# Redesigning a Minibinder for a Cupin Domain-Containing Protein, Step by Step

The target is a cupin domain-containing protein from *Brachybacterium sacelli*.

Target sequence: MRIFAVPTRQITVHASHGVVMDFLPRMARTDGIRVNIARIEAGGTIGEHRAPVRQIFAIVDGRGEVAAGGGSRRQIEAGQAAVWEPGEMHQSWATVDMLVAIVETQGEIELGEQFVEIHD

Starting binder sequence: SPQYFDVENFSGTFAELQERLLELAKANGIDSDKKRRKFVKVVLQILVNVSPKFSERFGKKFDIRR

Co-folded model of the target and the binder:
């Protein structure tokens, strides 16, 4: 398990030309990047389980703790993300109400140098 | 949760992508406009770094300076 600071770059909207939208969920595709959202109430947990694919667990709001492989819990807060590798046992806990963006991929991830690793 | 979004099969514009991510957040019970927009910003920052398809289509949207 590695924890990163999520980049704070400005995002500017430009209209791109595109006519057709397809939001149908596709779980078994080779392009396999999914975006999910989790809400964890204060004192709540997502119970320990294996990551089926690589997971980026990015805290949008609130704070909590994360752990992997029976290791020590690490603090995590808004503006940070945990990354779990395929097959890694992991768990998360909310200290306050916590909003999480979850990005899952079957592919390799190379987080750019903008994602600064946070060491204990 | 039945509500998720497959980014790499998305064929719309960047503005439409932002709207769809806002809709995903709303469908998952996020009532605050501020929290929904914050969710979208975090997702887009991650996607530009982890998806070559996304970066090729929308990467220039993240490099604008004023």
């Amino acid at each position: 398990m590695r924890i990163f600071a999520v980049p704070t770059r400005q995002i500017t909207v430009h209209a791109s030309h595109g006519v057709v939208m397809d939001f149908l969920p596709r779980m078994a595709r080779t392009d396999g990047i999914r975006v999910n959202i989790a809400r964890i109430e204060a004192g709540g947990t997502i119970g320990e389980h294996r990551a089926p694919v690589r997971q980026i667990f990015a805290i949008v709001d609130g704070r909590g703790e994360v752990a992997a492989g029976g290791g020590s819990r690490r603090q995590i807060e808004a503006g940070q993300a945990a990354v779990w590798e395929p097959g890694e046992m992991h768990q998360s806990w909310a200290t306050v109400d916590m909003l999480v963006a979850i990005v899952e991929t079957q592919g390799e991830i190379e987080l750019g140098e903008q994602f600064v690793e946070i060491h204990d | 949760s039945p509500q998720y979004f497959d980014v790499e099969n998305f064929s719309g514009t960047f503005a439409e992508l932002q709207e769809r991510l806002l809709e995903l957040a709303k469908a998952n019970g996020i009532d605050s406009d501020k929290k929904r927009r914050k969710f979208v910003k975090v997702v887009l920052q991650i996607l530009v770094n982890v998806s070559p398809k996304f970066s090729e289509r929308f990467g220039k949207k993240f490099d604008i300076r004023r």

Every structure and every binding outcome described here is computed; none has been measured.

## Step 1: Y4I + D6W + S11G + I30T

Four loop residues of the binder change together, and the variant is much less likely to bind, by the model. In the starting design, Tyr4 lies against the target's Arg34, and Ile30 sits among the target's Ile37, Arg39 and Leu99. Asp6 only grazes the target's Ile33, and Ser11 makes no lasting contact. The model finds no reliable placement for the variant, so its new contacts can't be read. One plausible contributor is Thr30, which is more polar than isoleucine and so less suited to the greasy Ile37 and Leu99. The starting design remains the running best.

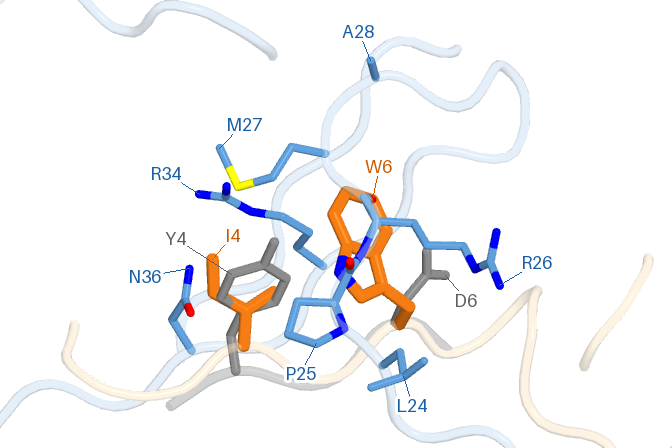
Y4I and D6W near the target's Arg34 and Asn36, with the variant laid onto the earlier pose; old side chains are gray, new ones orange and target residues blue. The close-ups each come from a single predicted structure, whose polar contacts are dashed; only those that persist from model to model count as bonds in the text.

## Step 2: N9V + R20Q + K38E + V50R

This set spans a loop and the first two helices, and predicted binding is strongly reduced. Before the change, the side chain of Lys38 forms a salt bridge with the target's Asp61 and hydrogen-bonds to the backbone of the target's Val60, while Val50 packs against the target's Ile109. Asn9 and Arg20 have no steady partner. The variant gets no dependable pose. Glu38 would place a negative charge where the binder had a positive one facing Asp61, which probably hurts, though the set doesn't isolate it. None of the four is kept.

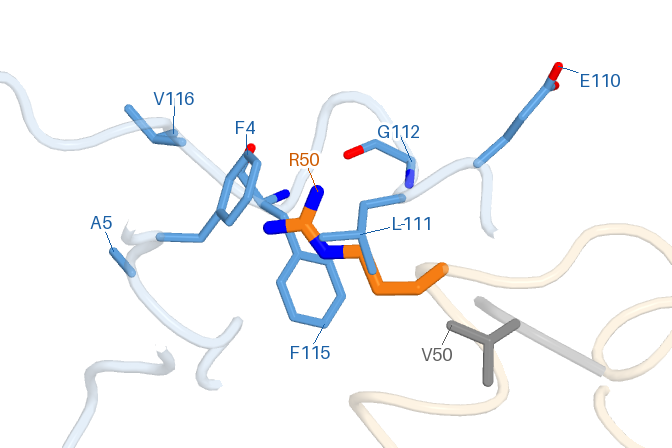
V50R near the target's Glu110, Leu111 and Phe115, with the variant laid onto the earlier pose.

## Step 3: D6L + E8S + K61E

Two replacements fall in the first loop and one in helix 3, and predicted binding is essentially unchanged. Glu8 starts out packed on the target's Ile33; Ser8 makes only light contact with the target's Asp31, Gly32 and Ile33. Leu6 brushes the target's Ile33 and Arg34, where Asp6 touched only Ile33. Residue 61 stays at the margin, near the target's Thr12 and now His14. The binder also shifts its position somewhat. These spots may simply carry little weight, since all the contacts involved are slight or easily given up. The running best stays as it was.

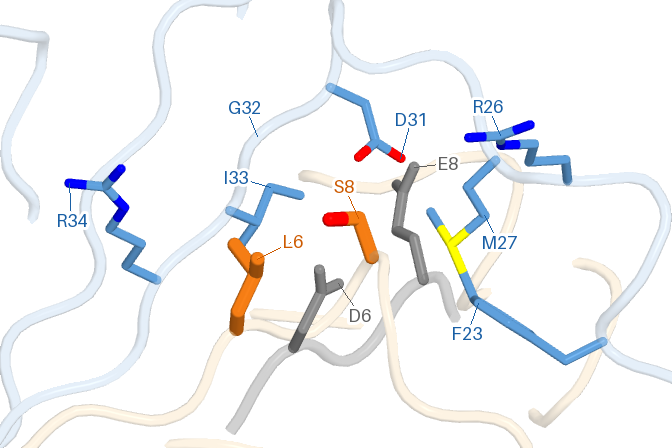
D6L and E8S beside the target's Asp31, Gly32, Ile33 and Arg34.

## Step 4: G12F + R20W + L21V + F62E

Here the edits touch the first loop, helix 1 and the tail loop, and the result is a poorer predicted binder. Phe62 had packed on the target's Ile11, and Leu21 lightly touched the target's Val35; Gly12 and Arg20 contacted nothing steadily. No trustworthy pose emerges for the variant. Glu62 would swap a greasy ring for a charge beside Ile11, a likely but unproven part of the loss. The set is dropped.

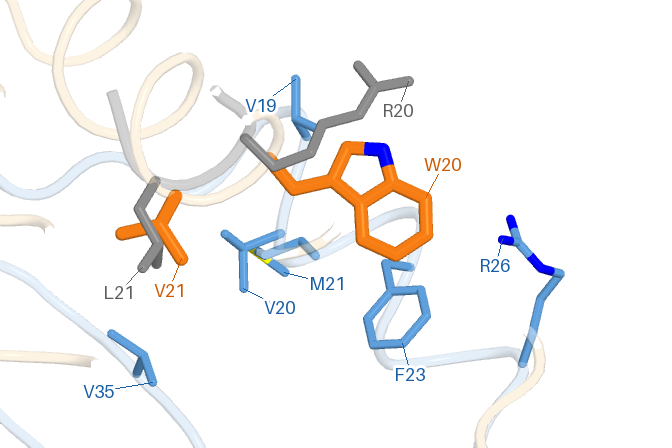
R20W and L21V near the target's Phe23, Arg26 and Val35.

## Step 5: E8I + S11V + K38Y + V50M

With these four replacements, the design is far inferior by the score. Lys38 again gives up its salt bridge with the target's Asp61, this time to an uncharged tyrosine, and Val50, which packs on the target's Ile109, becomes methionine. Glu8 loses its place on the target's Ile33, while Ser11 had no partner to lose. The variant's contacts can't be trusted. Losing the positive charge opposite Asp61 is a reasonable suspect, but three other edits came with it. The starting design is still the running best.

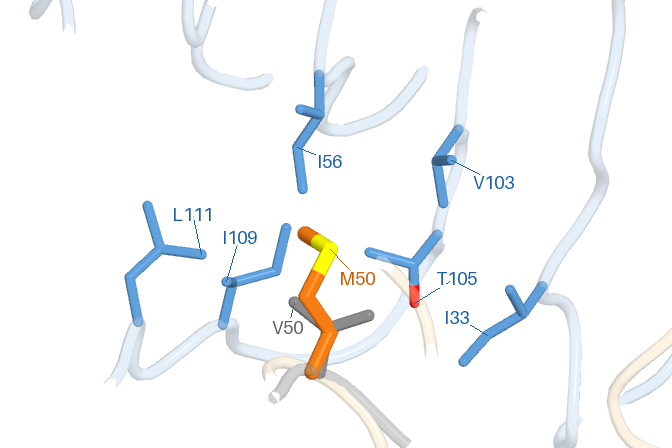
V50M near the target's Ile33, Ile56, Val103 and Ile109, with the variant laid onto the earlier pose.

## Step 6: A15Y

A single residue on helix 1 changes from alanine to tyrosine, and the variant is less likely to bind, by the model. Neither Ala15 nor Tyr15 makes steady contact with the target, yet the binder moves on the surface. The contacts don't explain the drop. Alanine stays at 15.

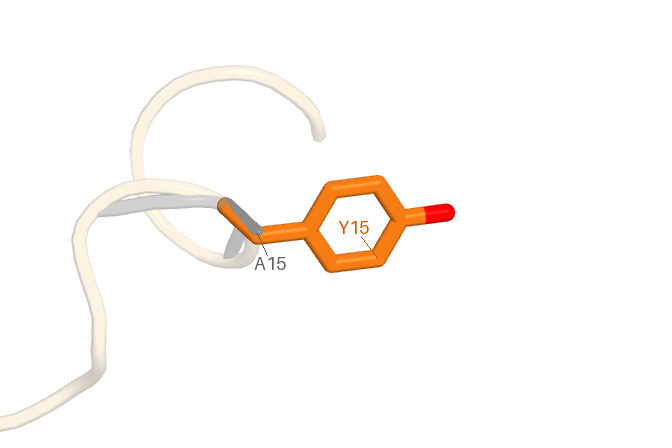
A15Y, with the old binder laid onto the new pose; no target residue lies close enough to be drawn.

## Step 7: E8D

Position 8 is now tested alone, and predicted binding holds level. Glu8 packs on the target's Ile33. The shorter Asp8 packs instead on the target's Thr30 and Asp31, and its side chain hydrogen-bonds to the backbone of the target's Asp31, Gly32 and Ile33. The pose adjusts as well. The added polar contacts may be offset by the lost packing and by a negative charge sitting close to Asp31. Glu8 remains in the running best.

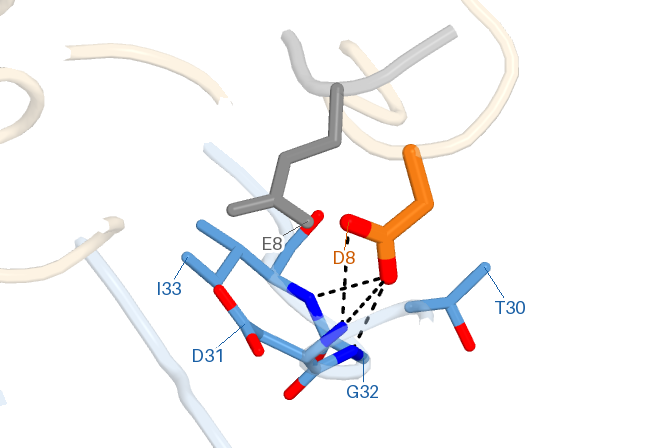
E8D beside the target's Thr30, Asp31, Gly32 and Ile33.

## Step 8: E8D + K41Q + I46N + K53R

The same aspartate returns with three helix replacements, and the combination is a much poorer predicted binder. Ile46, on helix 2, had been packed among the target's Ile56, Val103 and Phe115. Lys41 only skimmed the target's Ile11, and Lys53 had no steady contact. The new pose is unreliable. E8D was neutral alone, so the trouble probably lies with the other three; polar Asn46 facing a greasy pocket is the most natural suspect. Nothing is carried forward.

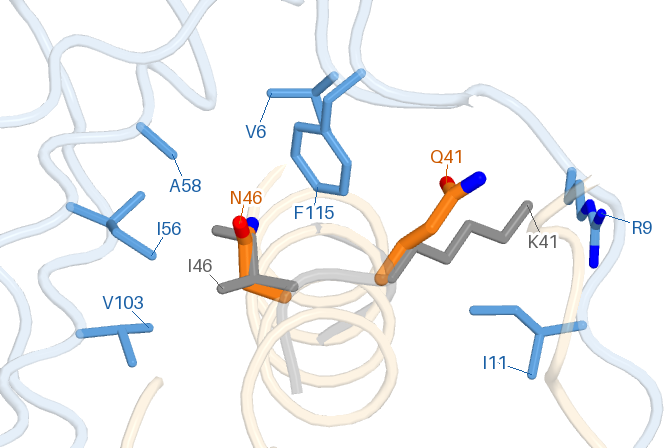
K41Q and I46N near the target's Ile11, Ile56, Val103 and Phe115, with the variant laid onto the earlier pose.

## Step 9: Q3S + V50I + K60D + R66Q

Two loop residues and two helix residues change, and predicted binding is improved. Val50 had packed only on the target's Ile109; Ile50 reaches the target's Ile33 and Ile56 as well. Ser3 keeps the faint touch on the target's Asn36 that Gln3 had, Asp60 comes near the target's Ala15, and residue 66 stays free of contact. The pose shifts, and the binder's Gln45 loses its packing on the target's Pro7. The larger greasy side chain at 50 may well help, though the set doesn't prove it. All four edits are carried forward in a new running best.

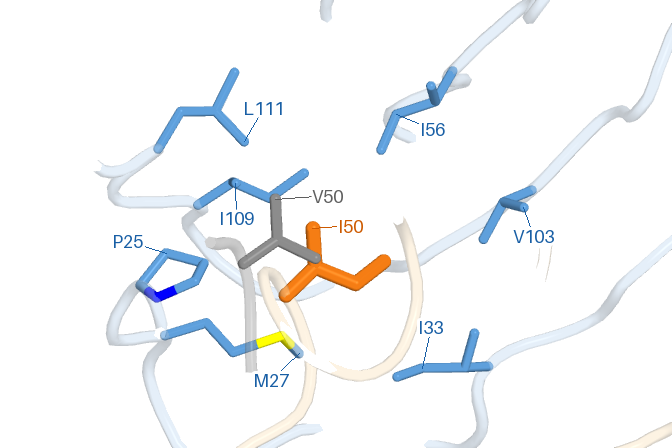
V50I among the target's Ile33, Ile56, Val103 and Ile109.

## Step 10: V7A

One loop residue is trimmed from valine to alanine, and the variant is superior by the score. Residue 7 keeps both its backbone-to-backbone hydrogen bonding with the target's Ile33 and its packing there. The binder shifts, and its neighbor Phe5 now packs on the target's Val35 in addition to pairing with it through the backbone. A smaller side chain at 7 may give Phe5 room to settle. Ala7 joins the running best.

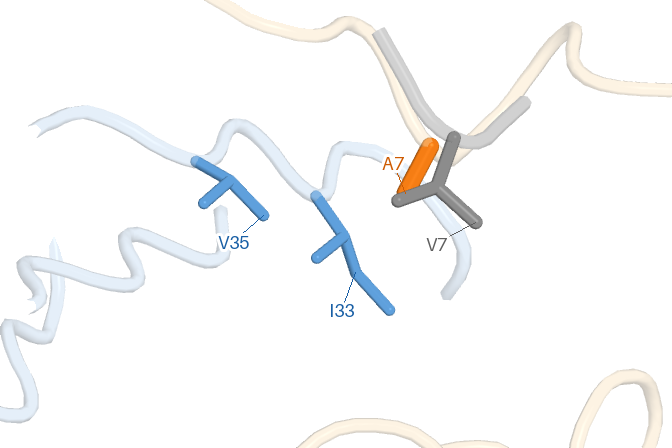
V7A beside the target's Ile33 and Val35.

## Step 11: A7E + L24A + E56L

These edits fall in the first loop, helix 1 and helix 3, and predicted binding is sharply reduced. Glu7 retains the backbone hydrogen bonding and the packing on the target's Ile33. Ala24, however, loses the contact Leu24 had with the target's Val35, and residue 56 touches nothing steadily before or after. Nearby, Ser3 gains packing on the target's Arg34, while Tyr4 leaves Arg34 for the target's Asn36 and pairs with Val35 through the backbone. Alanine is probably too small to fill the space at 24, but the three effects aren't separated. The running best keeps Ala7, Leu24 and Glu56.

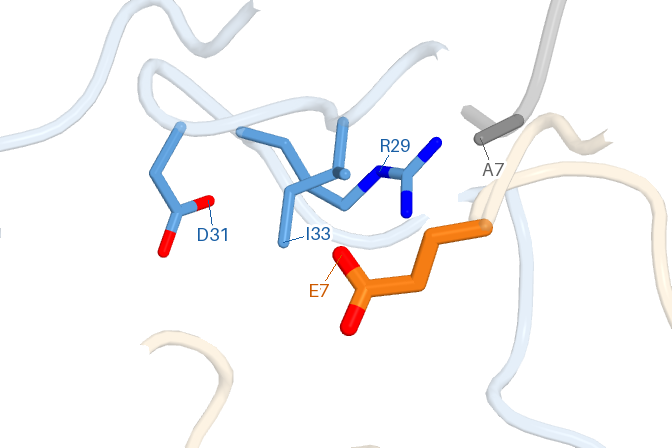
A7E near the target's Arg29, Asp31 and Ile33.

## Step 12: L24I + L47R + S51A

Leu24 changes again, now with two residues around the end of helix 2, and the design is far less likely to bind, by the model. Leu24 packs on the target's Val35; Leu47 lightly touches the target's Ile33, Val35 and Val103; Ser51 grazes Ile33. No reliable pose is found for the variant. Arg47 would bring a charge to a greasy patch, which probably costs binding, though Ile24 and Ala51 could share the blame. All three edits are set aside.

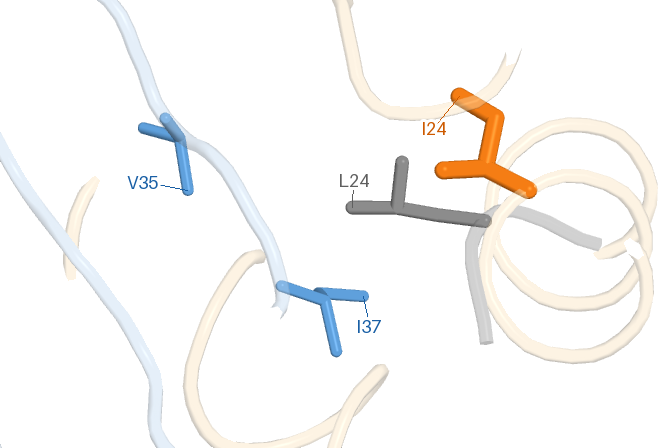
L24I near the target's Val35 and Ile37.

## Step 13: F5L + V42F + N49M

One loop residue and two on helix 2 are replaced, and the result is a much poorer predicted binder. Leu5 keeps the backbone pairing with the target's Val35 but loses the packing that Phe5 had. Phe42 spreads from the target's Val60 onto Val6, Ile59 and Gly79, and Met49 adds the target's Gln114 to Phe115. The binder's Glu8 and Leu47 also gain packing on the target's Ile33 as the pose moves. More contacts, then, come with a worse prediction, and the contacts don't account for its size. The running best is untouched.

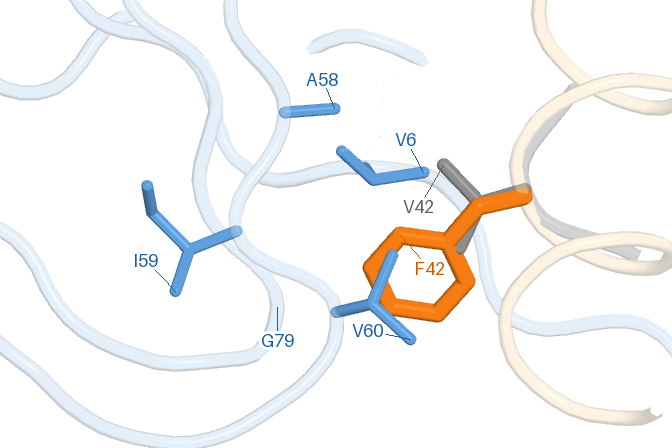
V42F among the target's Val6, Ile59, Val60 and Gly79, with the old binder laid onto the new pose.

## Step 14: E8D

Aspartate at 8 is tried alone on the improved background, and again the prediction barely moves. Here Glu8 packs on the target's Asp31 and Gly32. Asp8 packs on the target's Thr30 and Gly32, and its side chain hydrogen-bonds to the backbone of Gly32 and Ile33. As before, the polar gain is perhaps balanced by placing a negative charge near Asp31. Glu8 stays.

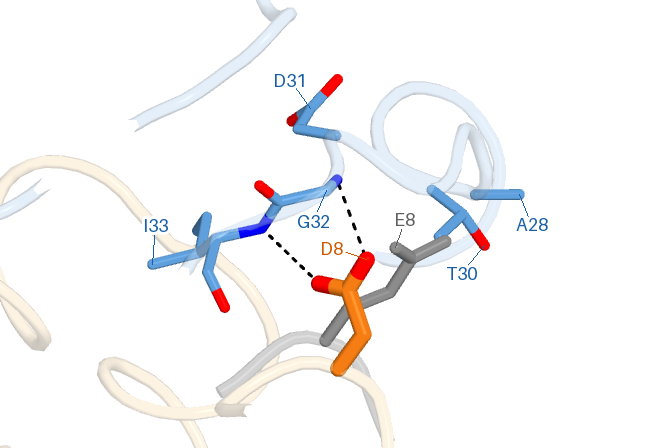
E8D beside the target's Thr30, Asp31, Gly32 and Ile33, on the improved background.

## Step 15: L47F

A lone replacement on helix 2 puts phenylalanine where leucine was, and the variant is far inferior by the score. Leu47 only lightly touches the target's Ile33, Val35 and Val103, whereas Phe47 packs firmly on Ile33 and Val35. The binder's Phe39 also gains the target's Val35, but Leu24 loses it, and the pose shifts. The bulkier ring probably crowds its neighbors around Val35. Leu47 is retained.

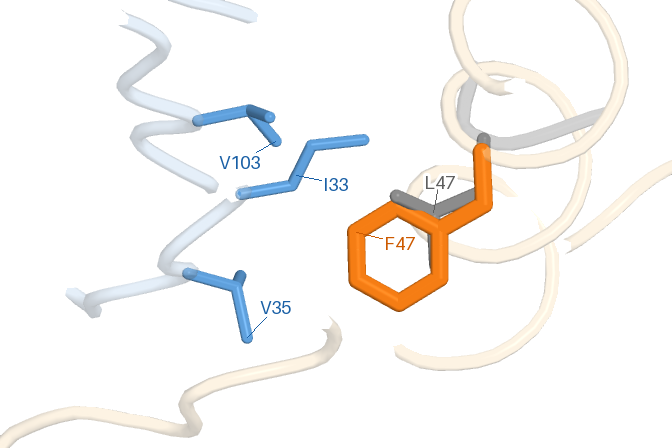
L47F against the target's Ile33, Val35 and Val103.

## Step 16: L21Y

On helix 1, leucine gives way to tyrosine, and predicted binding is reduced. Tyr21 packs on the target's Val35, which Leu21 barely reached. In the shifted pose, though, Phe5 loses both its backbone hydrogen bonding and its packing on Val35, and Ala7 no longer packs on the target's Ile33. Gains by the binder's Glu8 and Leu47 on Ile33 don't make up for this. The larger side chain may displace the loop beside it. Leu21 stays in the running best.

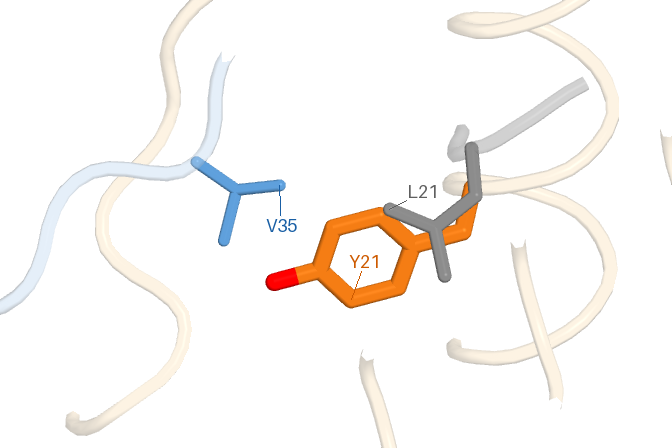
L21Y against the target's Val35.

## Step 17: E8D + I30V + V43A

Two loop residues and one on helix 2 change together, and the design is a better predicted binder. Asp8 packs on the target's Asp31 and Gly32 and hydrogen-bonds through its side chain to the backbone of Gly32 and Ile33. Val30 keeps the target's Arg39 and Leu99 but gives up Ile37, and Ala43 only grazes the target's Val35, where Val43 had packed. Meanwhile the binder's Leu21, Phe39 and Leu47 all gain packing on Val35, and Phe62 leaves the target's Ile11. The smaller residue at 43 may make room for those neighbors. E8D was neutral alone twice, so the gain more likely involves I30V, V43A or the combination. All three are carried forward.

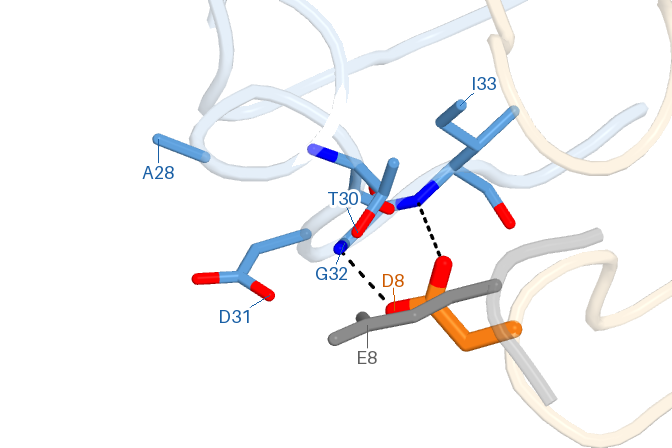
E8D beside the target's Thr30, Asp31, Gly32 and Ile33, in the variant that also carries I30V and V43A.

## The best design

The design from step 17 is the overall best, and its predicted binding is far better than the starting design's. It carries Q3S, V7A, E8D, I30V, V43A, V50I, K60D and R66Q.

Final binder sequence: SPSYFDADNFSGTFAELQERLLELAKANGVDSDKKRRKFVKVALQILVNISPKFSERFGDKFDIRQ

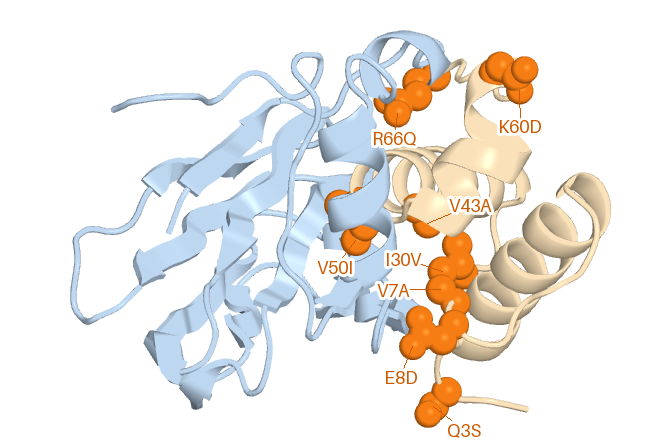
The whole final complex, with the target pale blue, the binder pale orange and the side chains that differ from the start shown as orange spheres.

## What this target wants from a binder

The predictions favor a greasy, closely fitted center around the target's Val35, Ile33 and Ile56. Leucine suits binder positions 21, 24 and 47. Tyrosine at 21 and phenylalanine at 47 each lowered the prediction on their own, even while touching the target more, so added bulk here is best avoided. Isoleucine fits at 46 and 50, although the evidence for both comes from grouped edits. Asparagine at 46 and arginine at 47 or 50 appeared only in sets that did much worse, which agrees with keeping polar and charged groups out of this area.

Small residues help where the binder is tight. Alanine at 7 improved the prediction by itself, and alanine at 43 was part of a set that did. Alanine at 15 is also worth keeping, for reasons the contacts don't show.

In the first loop, Phe5 and Ala7 pair with the target's Val35 and Ile33 through their backbones. That pairing seems worth protecting, but it isn't enough, since some variants kept it and still fell far. Position 8 is forgiving: glutamate and aspartate score alike.

At the polar edge, Lys35 and Lys38 face the target's Asp61. Both sets that replaced Lys38 did much worse, which hints that a positive charge belongs there without proving it; Lys35 was never varied. Above all, the predictions favor fit over contact count: a replacement that touches more of the target can still cost binding if it pushes its neighbors out of place.